The site on this N-acetyltransferase posed a mixed chemical problem. A binder had to cover nonpolar side chains on a strand and a helix while also satisfying exposed backbone groups, a glycine-rich turn and nearby charged residues, all of which pay a cost when they lose contact with water.

Target sequence: MTSQGTEESGTSDVSVTNDEAGQQYTASLDGESVGTAAYERSGDSIVFTHTVVEPAAEGRGVGSALVRHALDEAREQQLTVVPKCQFVAAYIERHPEYQDLTN

Starting nanobody (VHH) sequence: EVQLVESGGGLVQTGGSLRLSCTASGSISSFDLVGWYRQVPGTQYELVAGINSDGTTDYEDSVKGRFTISRDNAKNTLYLQMNSLKPEDTGMYYCAGIYFVRDSWSWGQGTQVTVSS

Predicted complex (target, then binder):
């Protein structure tokens, strides 16, 4: 796979991982944790509760990177997404490719 | 951009009260979410209380019933009334405003709250 989304902008430096023990996705910039998207698993559902982007990383697309990564993983795991976090809900509203996850 | 300045922190005994204020340099009602966050150094930032653009509020479970968020749009000021304070409420309290579409997070500099026994 040599062609990556090289035309993607604003979030290429953000690394996102799933901290399953802490029930949150964590975003990192330059090895430093800069944001989180907290969730609760309930059967085949994932409930996103809160999203936080830390002060040092404001304006870097961290919130969008967190949500995009988490939604892509929810799709791969065939989970239903419950966006109680309004940041996540607003993201889904703007990105209709993820709206089928909320059924 | 909109600047946020917090005030009202201090040292208070367990069971006491404090009222935090956050003054914005522009329209505080234009944020999709404006709220109070807290951090103990070495830990992650936690939402304490927030107000959405439609006026609905959200509170962290541990402060529910003890803290009240409010805003005065004419003064561009956000408030946090903190009652029945506990030592675990100790931390740096930040005002933050978020525009969801722009993924734009504006943070204040913080005000220290210390609750002693």
């Amino acid at each position: 796979m040599t062609s990556q989304g090289t035309e993607e902008s604003g979030t290429s430096d953000v690394s996102v991982t799933n901290d399953e023990a802490g029930q949150q996705y964590t975003a990192s910039l330059d090895g430093e944790s800069v944001g989180t998207a907290a969730y609760e698993r309930s059967g085949d559902s994932i409930v996103f509760t809160h999203t936080v982007v830390e002060p040092a990383a404001e304006g870097r697309g961290v919130g969008s990177a967190l949500v995009r990564h988490a939604l892509d993983e929810a799709r791969e795991q065939q989970l239903t997404v419950v966006p109680k976090c309004q940041f996540v809900a607003a993201y889904i509203e703007r990105h209709p490719e993820y709206q089928d996850l909320t059924n | 951009e909109v600047q946020l300045v917090e005030s009202g922190g201090g040292l208070v005994q367990t069971g006491g009260s404090l009222r935090l204020s956050c003054t914005a340099s522009g329209s505080i009602s234009s944020f999709d979410l404006v709220g109070w966050y807290r951090q103990v150094p070495g830990t992650q930032y936690e939402l304490v209380a927030g107000i959405n653009s439609d006026g609905t509020t959200d509170y962290e479970d541990s402060v529910k019933g003890r803290f009240t968020i409010s805003r005065d749009n004419a003064k561009n000021t956000l408030y946090l009334q903190m009652n029945s304070l506990k030592p675990e409420d100790t931390g740096m309290y930040y005002c933050a405003g978020i525009y969801f579409v722009r993924d734009s997070w504006s943070w204040g500099q913080g005000t220290q709250v210390t609750v002693s026994s």

The structures and outcomes described here were all computed, and none was measured. Residues are numbered sequentially along each chain, not by an antibody scheme, and belong to the binder unless marked as the target's.

In the starting model, CDR3 residues I98, F100, D103 and W105 gathered around target F87. Framework residues Y37, Y45 and W107 lay along target V52 to P55, and Q44 hydrogen-bonded to target Q24. Each design was made from the best one so far, the incumbent, and compared with it.

## Design 1: N52→I

N52 in CDR2 rested against target Q86. Replacing it with isoleucine was expected to hurt badly, and the nanobody could no longer be placed reliably. A branched hydrocarbon may be a poor neighbour for the glutamine amide, or it may have disturbed the loop.

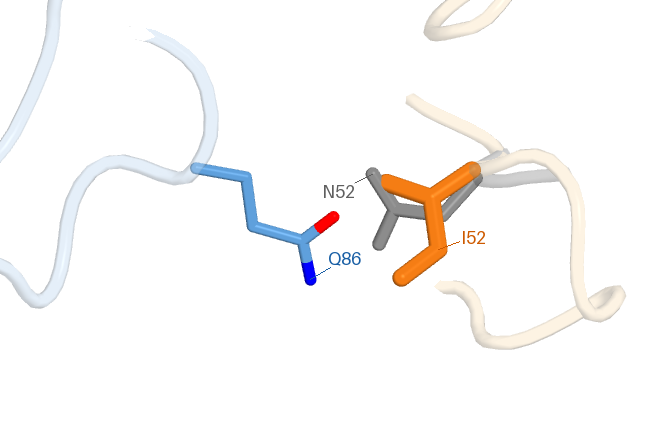
N52→I beside target Q86, overlaid on the incumbent's pose, with the old side chain gray, the new one orange and the target blue. Here and below, any dashes link polar atoms that lie close in one sampled model; only those that persist from model to model count as bonds in the text.

## Design 2: D54→G/T57→I

Neither of these CDR2 residues had a consistent contact with the target. The pair of edits was nevertheless expected to hurt severely, leaving no dependable binding geometry. Contacts did not explain the result, although either edit could have altered the loop's shape.

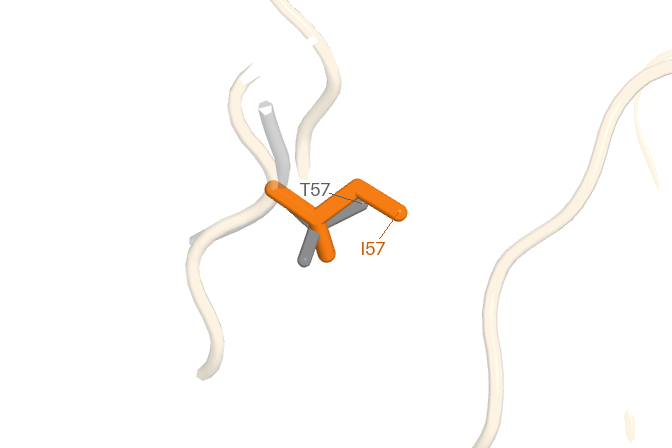
T57→I overlaid on the incumbent's pose, with no target residue near enough to draw.

## Design 3: T56→S/D58→V

In CDR2, T56 grazed target Q86 and D58 grazed target H50. Together the edits were expected to hurt. Neither new residue kept a steady contact, though W107 gained packing against target V53. The light polar contacts may have been useful, but the effects of the two edits could not be separated.

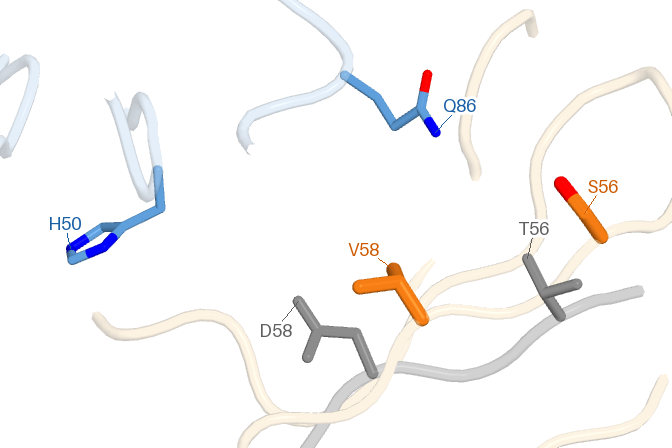
T56→S/D58→V with target H50 and Q86.

## Design 4: T56→I/F100→Y

T56 lay at the edge of target Q86, while F100 covered target Q86, F87 and A90. This design was expected to make little difference and was not kept. Y100 retained all three contacts, and both it and N52 hydrogen-bonded to target Q86. However, I56 had no steady partner, and D103 lost its bond to the backbone of target V62. An aromatic replacement appeared tolerable, but the added hydrogen bonds brought no net gain.

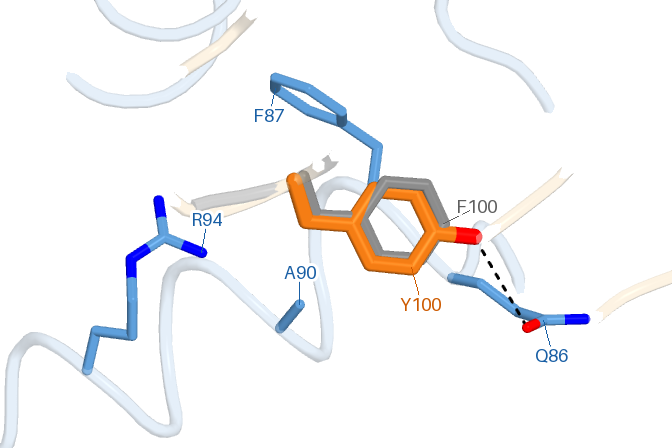
F100→Y with target Q86, F87, A90 and R94.

## Design 5: F100→I/D103→Y

These edits replaced the ring lying on target Q86, F87 and A90, along with D103, which hydrogen-bonded to the backbone of target V62, G63 and S64 and to the S64 side chain. They were expected to hurt, and the resulting placement was uncertain. A small carboxylate suits the free backbone NH groups at the start of a helix, a role tyrosine probably could not fill. Losing the ring at 100 may also have contributed.

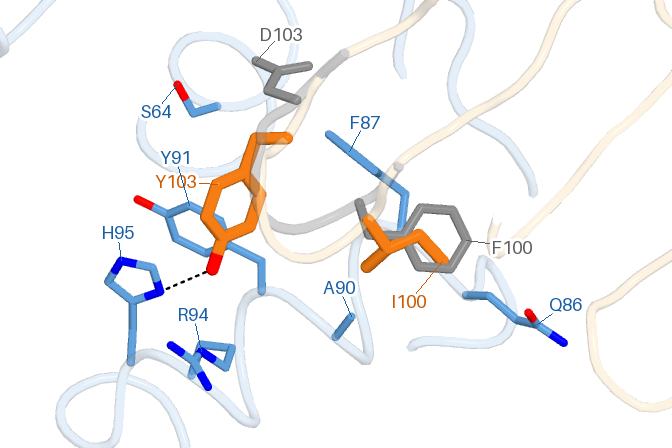
F100→I/D103→Y with target S64, Q86, F87, A90, Y91, R94 and H95.

## Design 6: F100→V

F100 was edited alone, putting valine against target Q86, F87 and A90. The substitution was expected to hurt. V100 touched target F87, A90 and Y91, leaving target Q86 to L33. Packing was lost between N52 and target Q86, D103 and target F87, and W107 and target E54. The broad ring therefore seemed to help seat the wider interface.

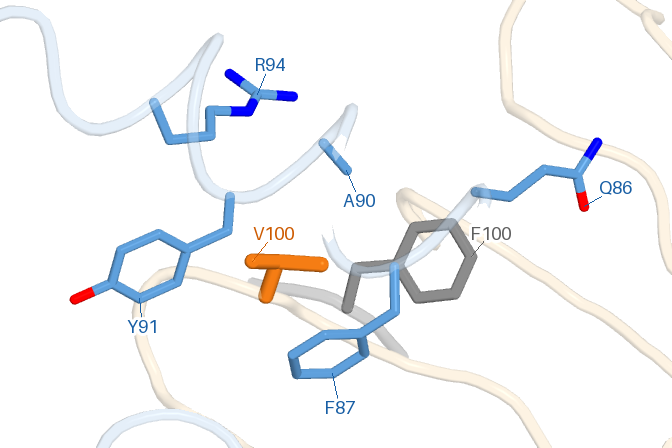
F100→V with target Q86, F87, A90, Y91 and R94.

## Design 7: I98→L/S106→D

I98 pressed against target F87, and S106 brushed target E58. The combination was expected to hurt greatly, with no trustworthy pose emerging. Leucine branches differently and may have fitted poorly against the ring, while aspartate may have been repelled by the glutamate. Neither explanation was isolated.

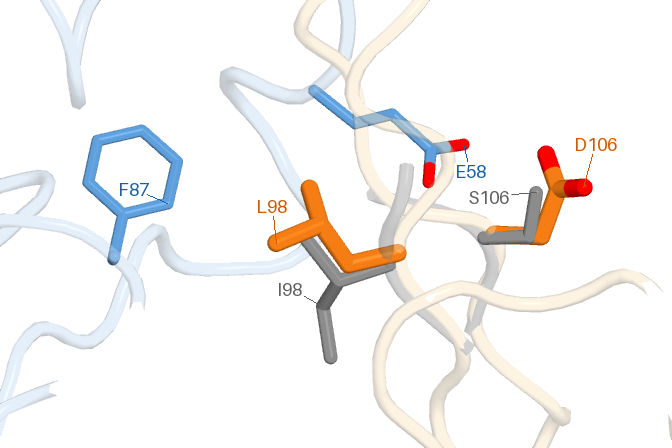
I98→L/S106→D overlaid on the incumbent's pose, with target E58 and F87.

## Design 8: D58→S/F100→R

Serine replaced the aspartate bordering target H50, and arginine replaced the ring on target Q86, F87 and A90. These edits were expected to hurt badly, and no reliable complex was predicted. A flexible, charged chain probably covered this patch poorly, especially with target R94 nearby, though a cost from S58 could not be excluded.

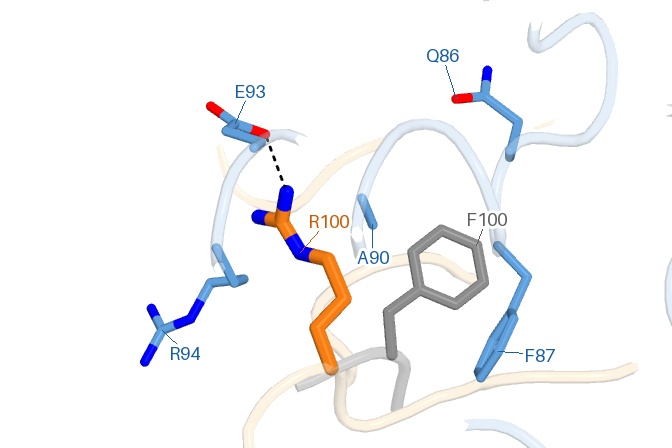
F100→R with target Q86, F87, A90, E93 and R94.

## Design 9: D58→Q/F100→N

The same two residues, one skimming target H50 and the other covering target Q86, F87 and A90, became amides. This was also expected to hurt severely, and the binding mode was unresolved. The result was consistent with a need for a large nonpolar surface at 100, although the edit at 58 again confounded it.

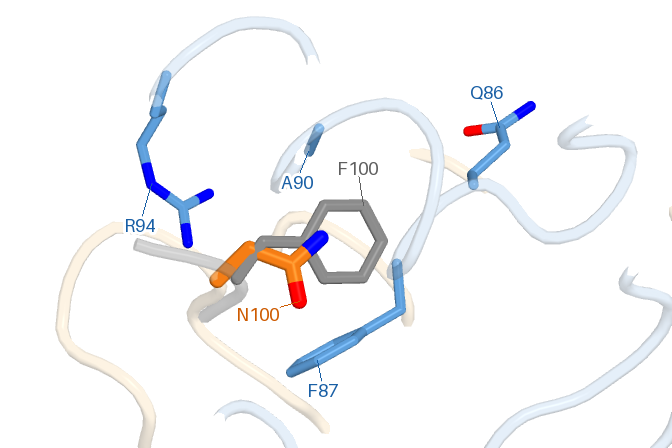
F100→N overlaid on the incumbent's pose, with target Q86, F87, A90 and R94.

## Design 10: W105→F

W105 spanned target T51, V52 and V53 on the strand and target F87 on the helix. Phenylalanine in its place was expected to hurt greatly, and the nanobody had no well-defined position. Aromatic character alone seemed insufficient, perhaps because only the larger indole could bridge both surfaces.

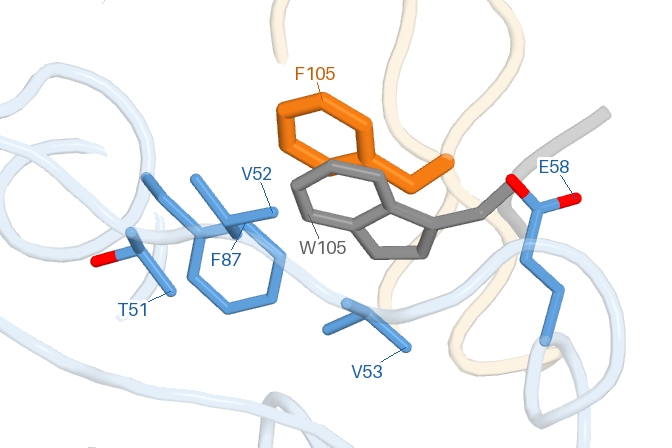
W105→F with target T51, V52, V53, E58 and F87.

## Design 11: D54→G

D54, which had no stable target contact, became glycine while T57 was left intact. Even alone, the edit was expected to hurt badly and gave no credible pose. It was thus enough to account for design 2, without showing that T57→I was harmless. Contacts offered no explanation, but glycine may have made CDR2 too flexible.

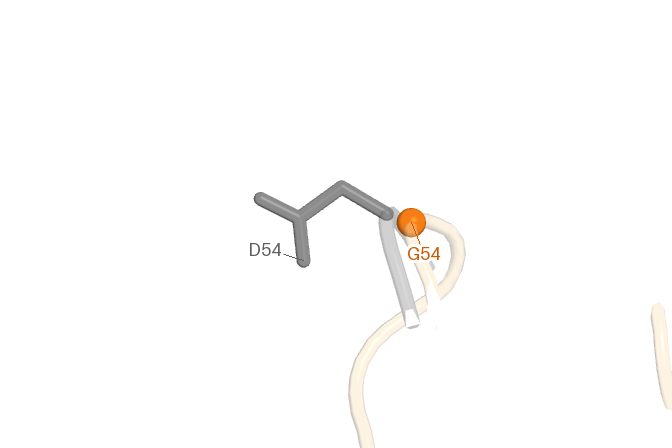
D54→G overlaid on the incumbent's pose, with no target residue within drawing range.

## Design 12: I98→V/Y99→D

I98 touched target F87, whereas its neighbour Y99 made no lasting target contact. Editing both was expected to hurt severely, and the complex could not be modelled with confidence. Either shortening residue 98 removed useful packing, or exchanging an aromatic ring for a charge at 99 unsettled CDR3; this design alone could not test those possibilities.

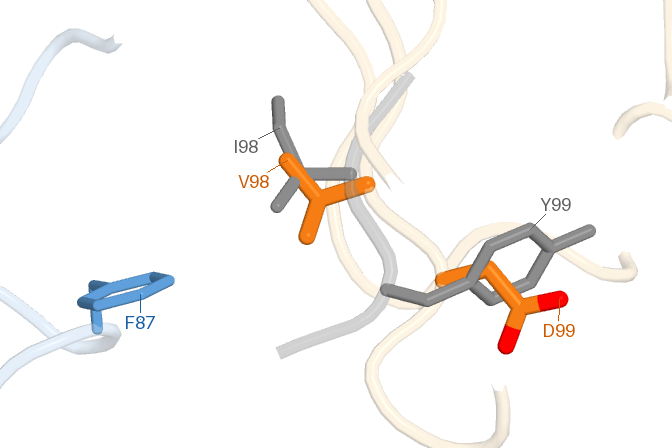
I98→V/Y99→D overlaid on the incumbent's pose, with target F87.

## Design 13: I98→V

The isoleucine against target F87 was shortened by one carbon, this time with Y99 retained. The edit was expected to help, and this design became the incumbent. V98 still met target F87, so the contacts did not reveal why; the smaller β-branched residue may have fitted more easily. The comparison pointed to Y99→D as the likely liability in design 12.

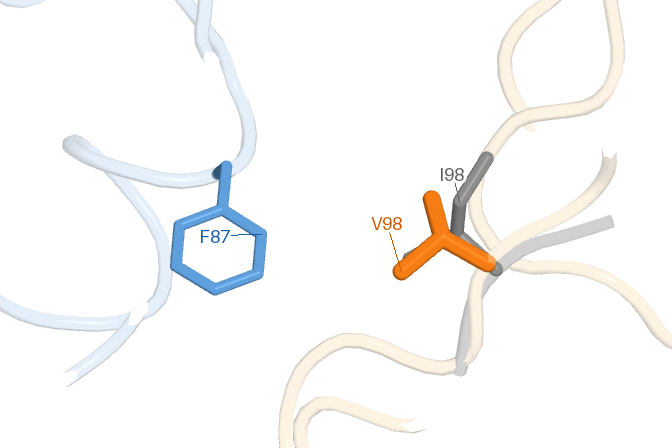
I98→V with target F87.

## Design 14: D58→L/D103→L

Two aspartates became leucines in the V98 background. D58 now grazed target T49, while D103 held its hydrogen bonds to target V62, G63 and S64. The edits were expected to hurt greatly.

L103 lay against target S64, F87 and Y91 but made none of those bonds, and L58 had no steady contact. Y37, L47 and N52 lost their packing against target V52, H50 and Q86, respectively, and binder E1 approached the like-charged target E58. Loss of the D103 network was the most plausible cause, though it was not tested alone.

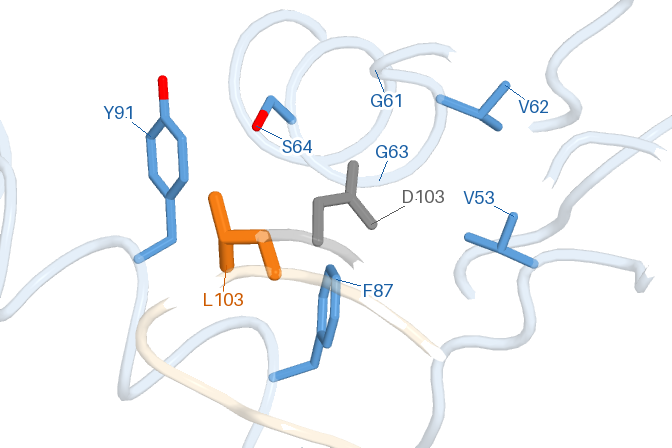
D103→L with target V53, G61 to S64, F87 and Y91.

## Design 15: L33→E/R102→E

Glutamate replaced L33 in CDR1 and R102 in CDR3, neither of which consistently touched the target. The pair was expected to help greatly, and both edits joined V98 in the new incumbent. E33 just reached target H50, Y37 gained packing against that histidine, and E102 remained without a steady partner.

These modest changes did not fully explain so large an effect. A carboxylate may suit the histidine's surroundings, or the more negative overall charge may have mattered. Neither edit could be credited individually.

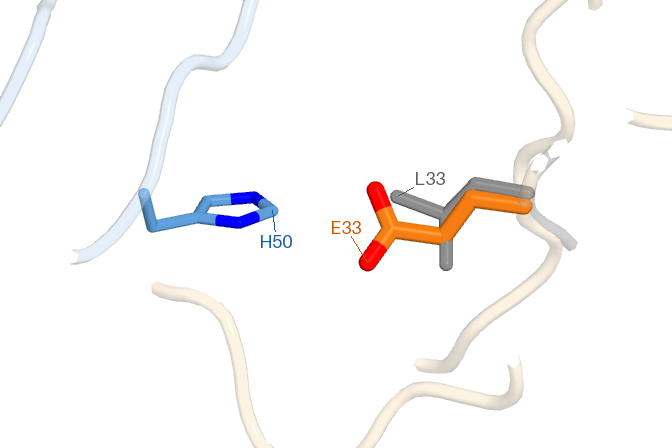
L33→E with target H50.

## Design 16: V101→S/W105→Y

V101 leaned on target R94, and W105 linked target T51, V52 and V53 with target F87. These edits were expected to hurt badly, leaving the pose in doubt. As with phenylalanine in design 10, a single ring at 105 probably failed to fill the space. Serine may also have given up packing against the arginine.

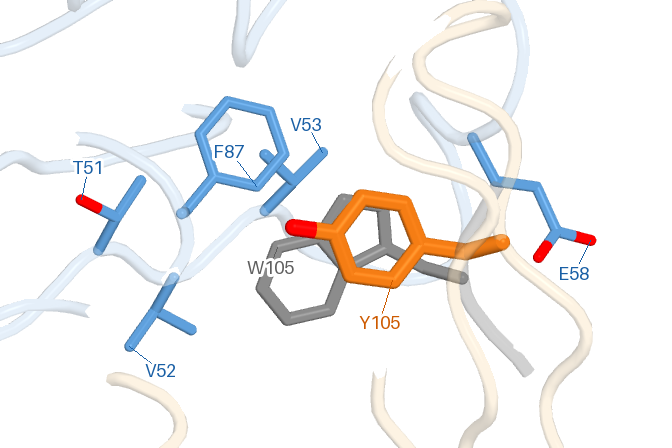
W105→Y with target T51, V52, V53, E58 and F87.

## Design 17: D58→Y

D58, in marginal contact with target T49, became tyrosine. This was expected neither to help nor to hurt, and the incumbent stayed. Y58 only brushed target H50. Such tolerance suggested a peripheral position and supported attributing designs 8, 9 and 14 mainly to their CDR3 edits, although those carried other residues at 58 in earlier backgrounds.

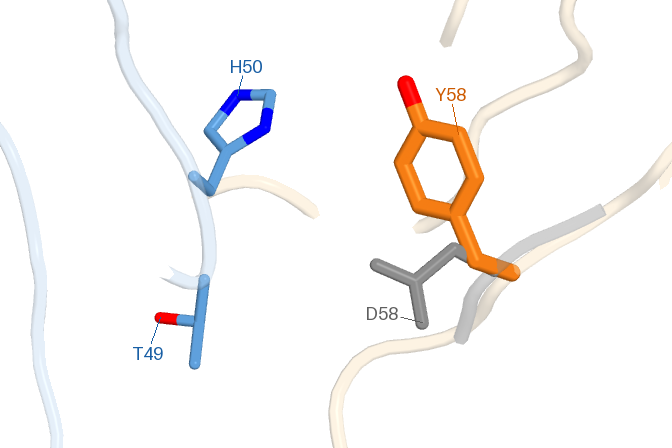
D58→Y with target T49 and H50.

## Design 18: V98→I/S106→M

V98, against target F87, reverted to isoleucine, and S106, at the fringe of target E58, became methionine. Little net change was expected, and the edits were not carried forward. Both positions kept their contacts, while Y37 lost its packing against target H50 and N52 against target Q86. Methionine may have offset the reversion, or valine's advantage may have been smaller in this background.

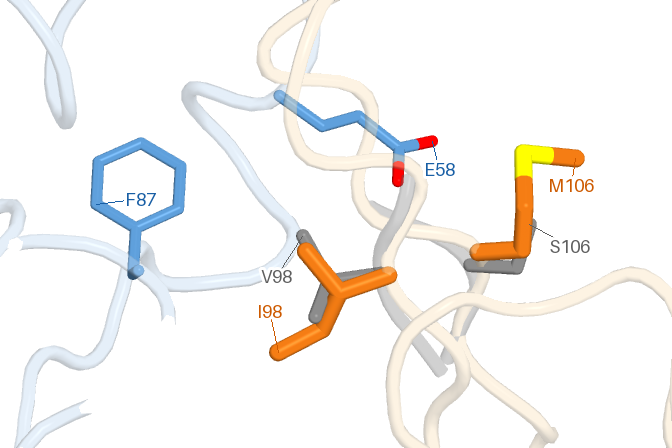
V98→I/S106→M with target E58 and F87.

## What the target wants from a binder

The best overall was design 15, carrying L33→E/I98→V/R102→E. Together these edits were expected to help greatly relative to the start, and the interface was predicted with confidence.

Final sequence: EVQLVESGGGLVQTGGSLRLSCTASGSISSFDEVGWYRQVPGTQYELVAGINSDGTTDYEDSVKGRFTISRDNAKNTLYLQMNSLKPEDTGMYYCAGVYFVEDSWSWGQGTQVTVSS

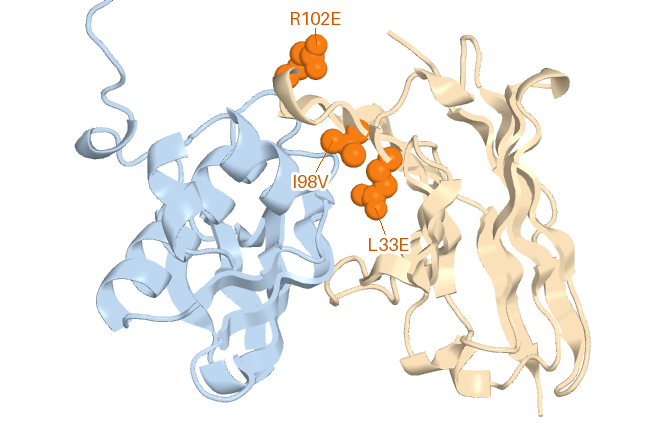
The whole final complex, with the target pale blue, the binder pale orange and the side chains of L33→E/I98→V/R102→E as orange spheres.

The predictions favored a CDR3 built around target F87. It had tryptophan at 105 bridging to the target strand, phenylalanine or possibly tyrosine at 100 covering target Q86 and A90, and a β-branched residue, preferably valine, at 98. Aspartate at 103 supplied the polar anchor, bonding to target G63 and S64 in the final model, while V101 met target R94 and N52 met target Q86.

The framework extended this surface, although its preferences went untested. Y37 and L47 engaged target H50, Y37 with a hydrogen bond, while Y45 and W107 covered target E54 and P55. W107 also bonded to the backbone of target V53, and Q44 to target Q24. At the periphery, glutamates at 33 and 102 were favored as a pair, and position 58 accepted tyrosine.

The predictions disfavored smaller rings at 105, nonaromatic residues at 100 and isoleucine at 52. On the evidence of paired edits, they also disfavored bulky uncharged residues at 103 and L98 combined with D106. Finally, they favored retaining D54 and probably Y99, even though neither steadily touched the target.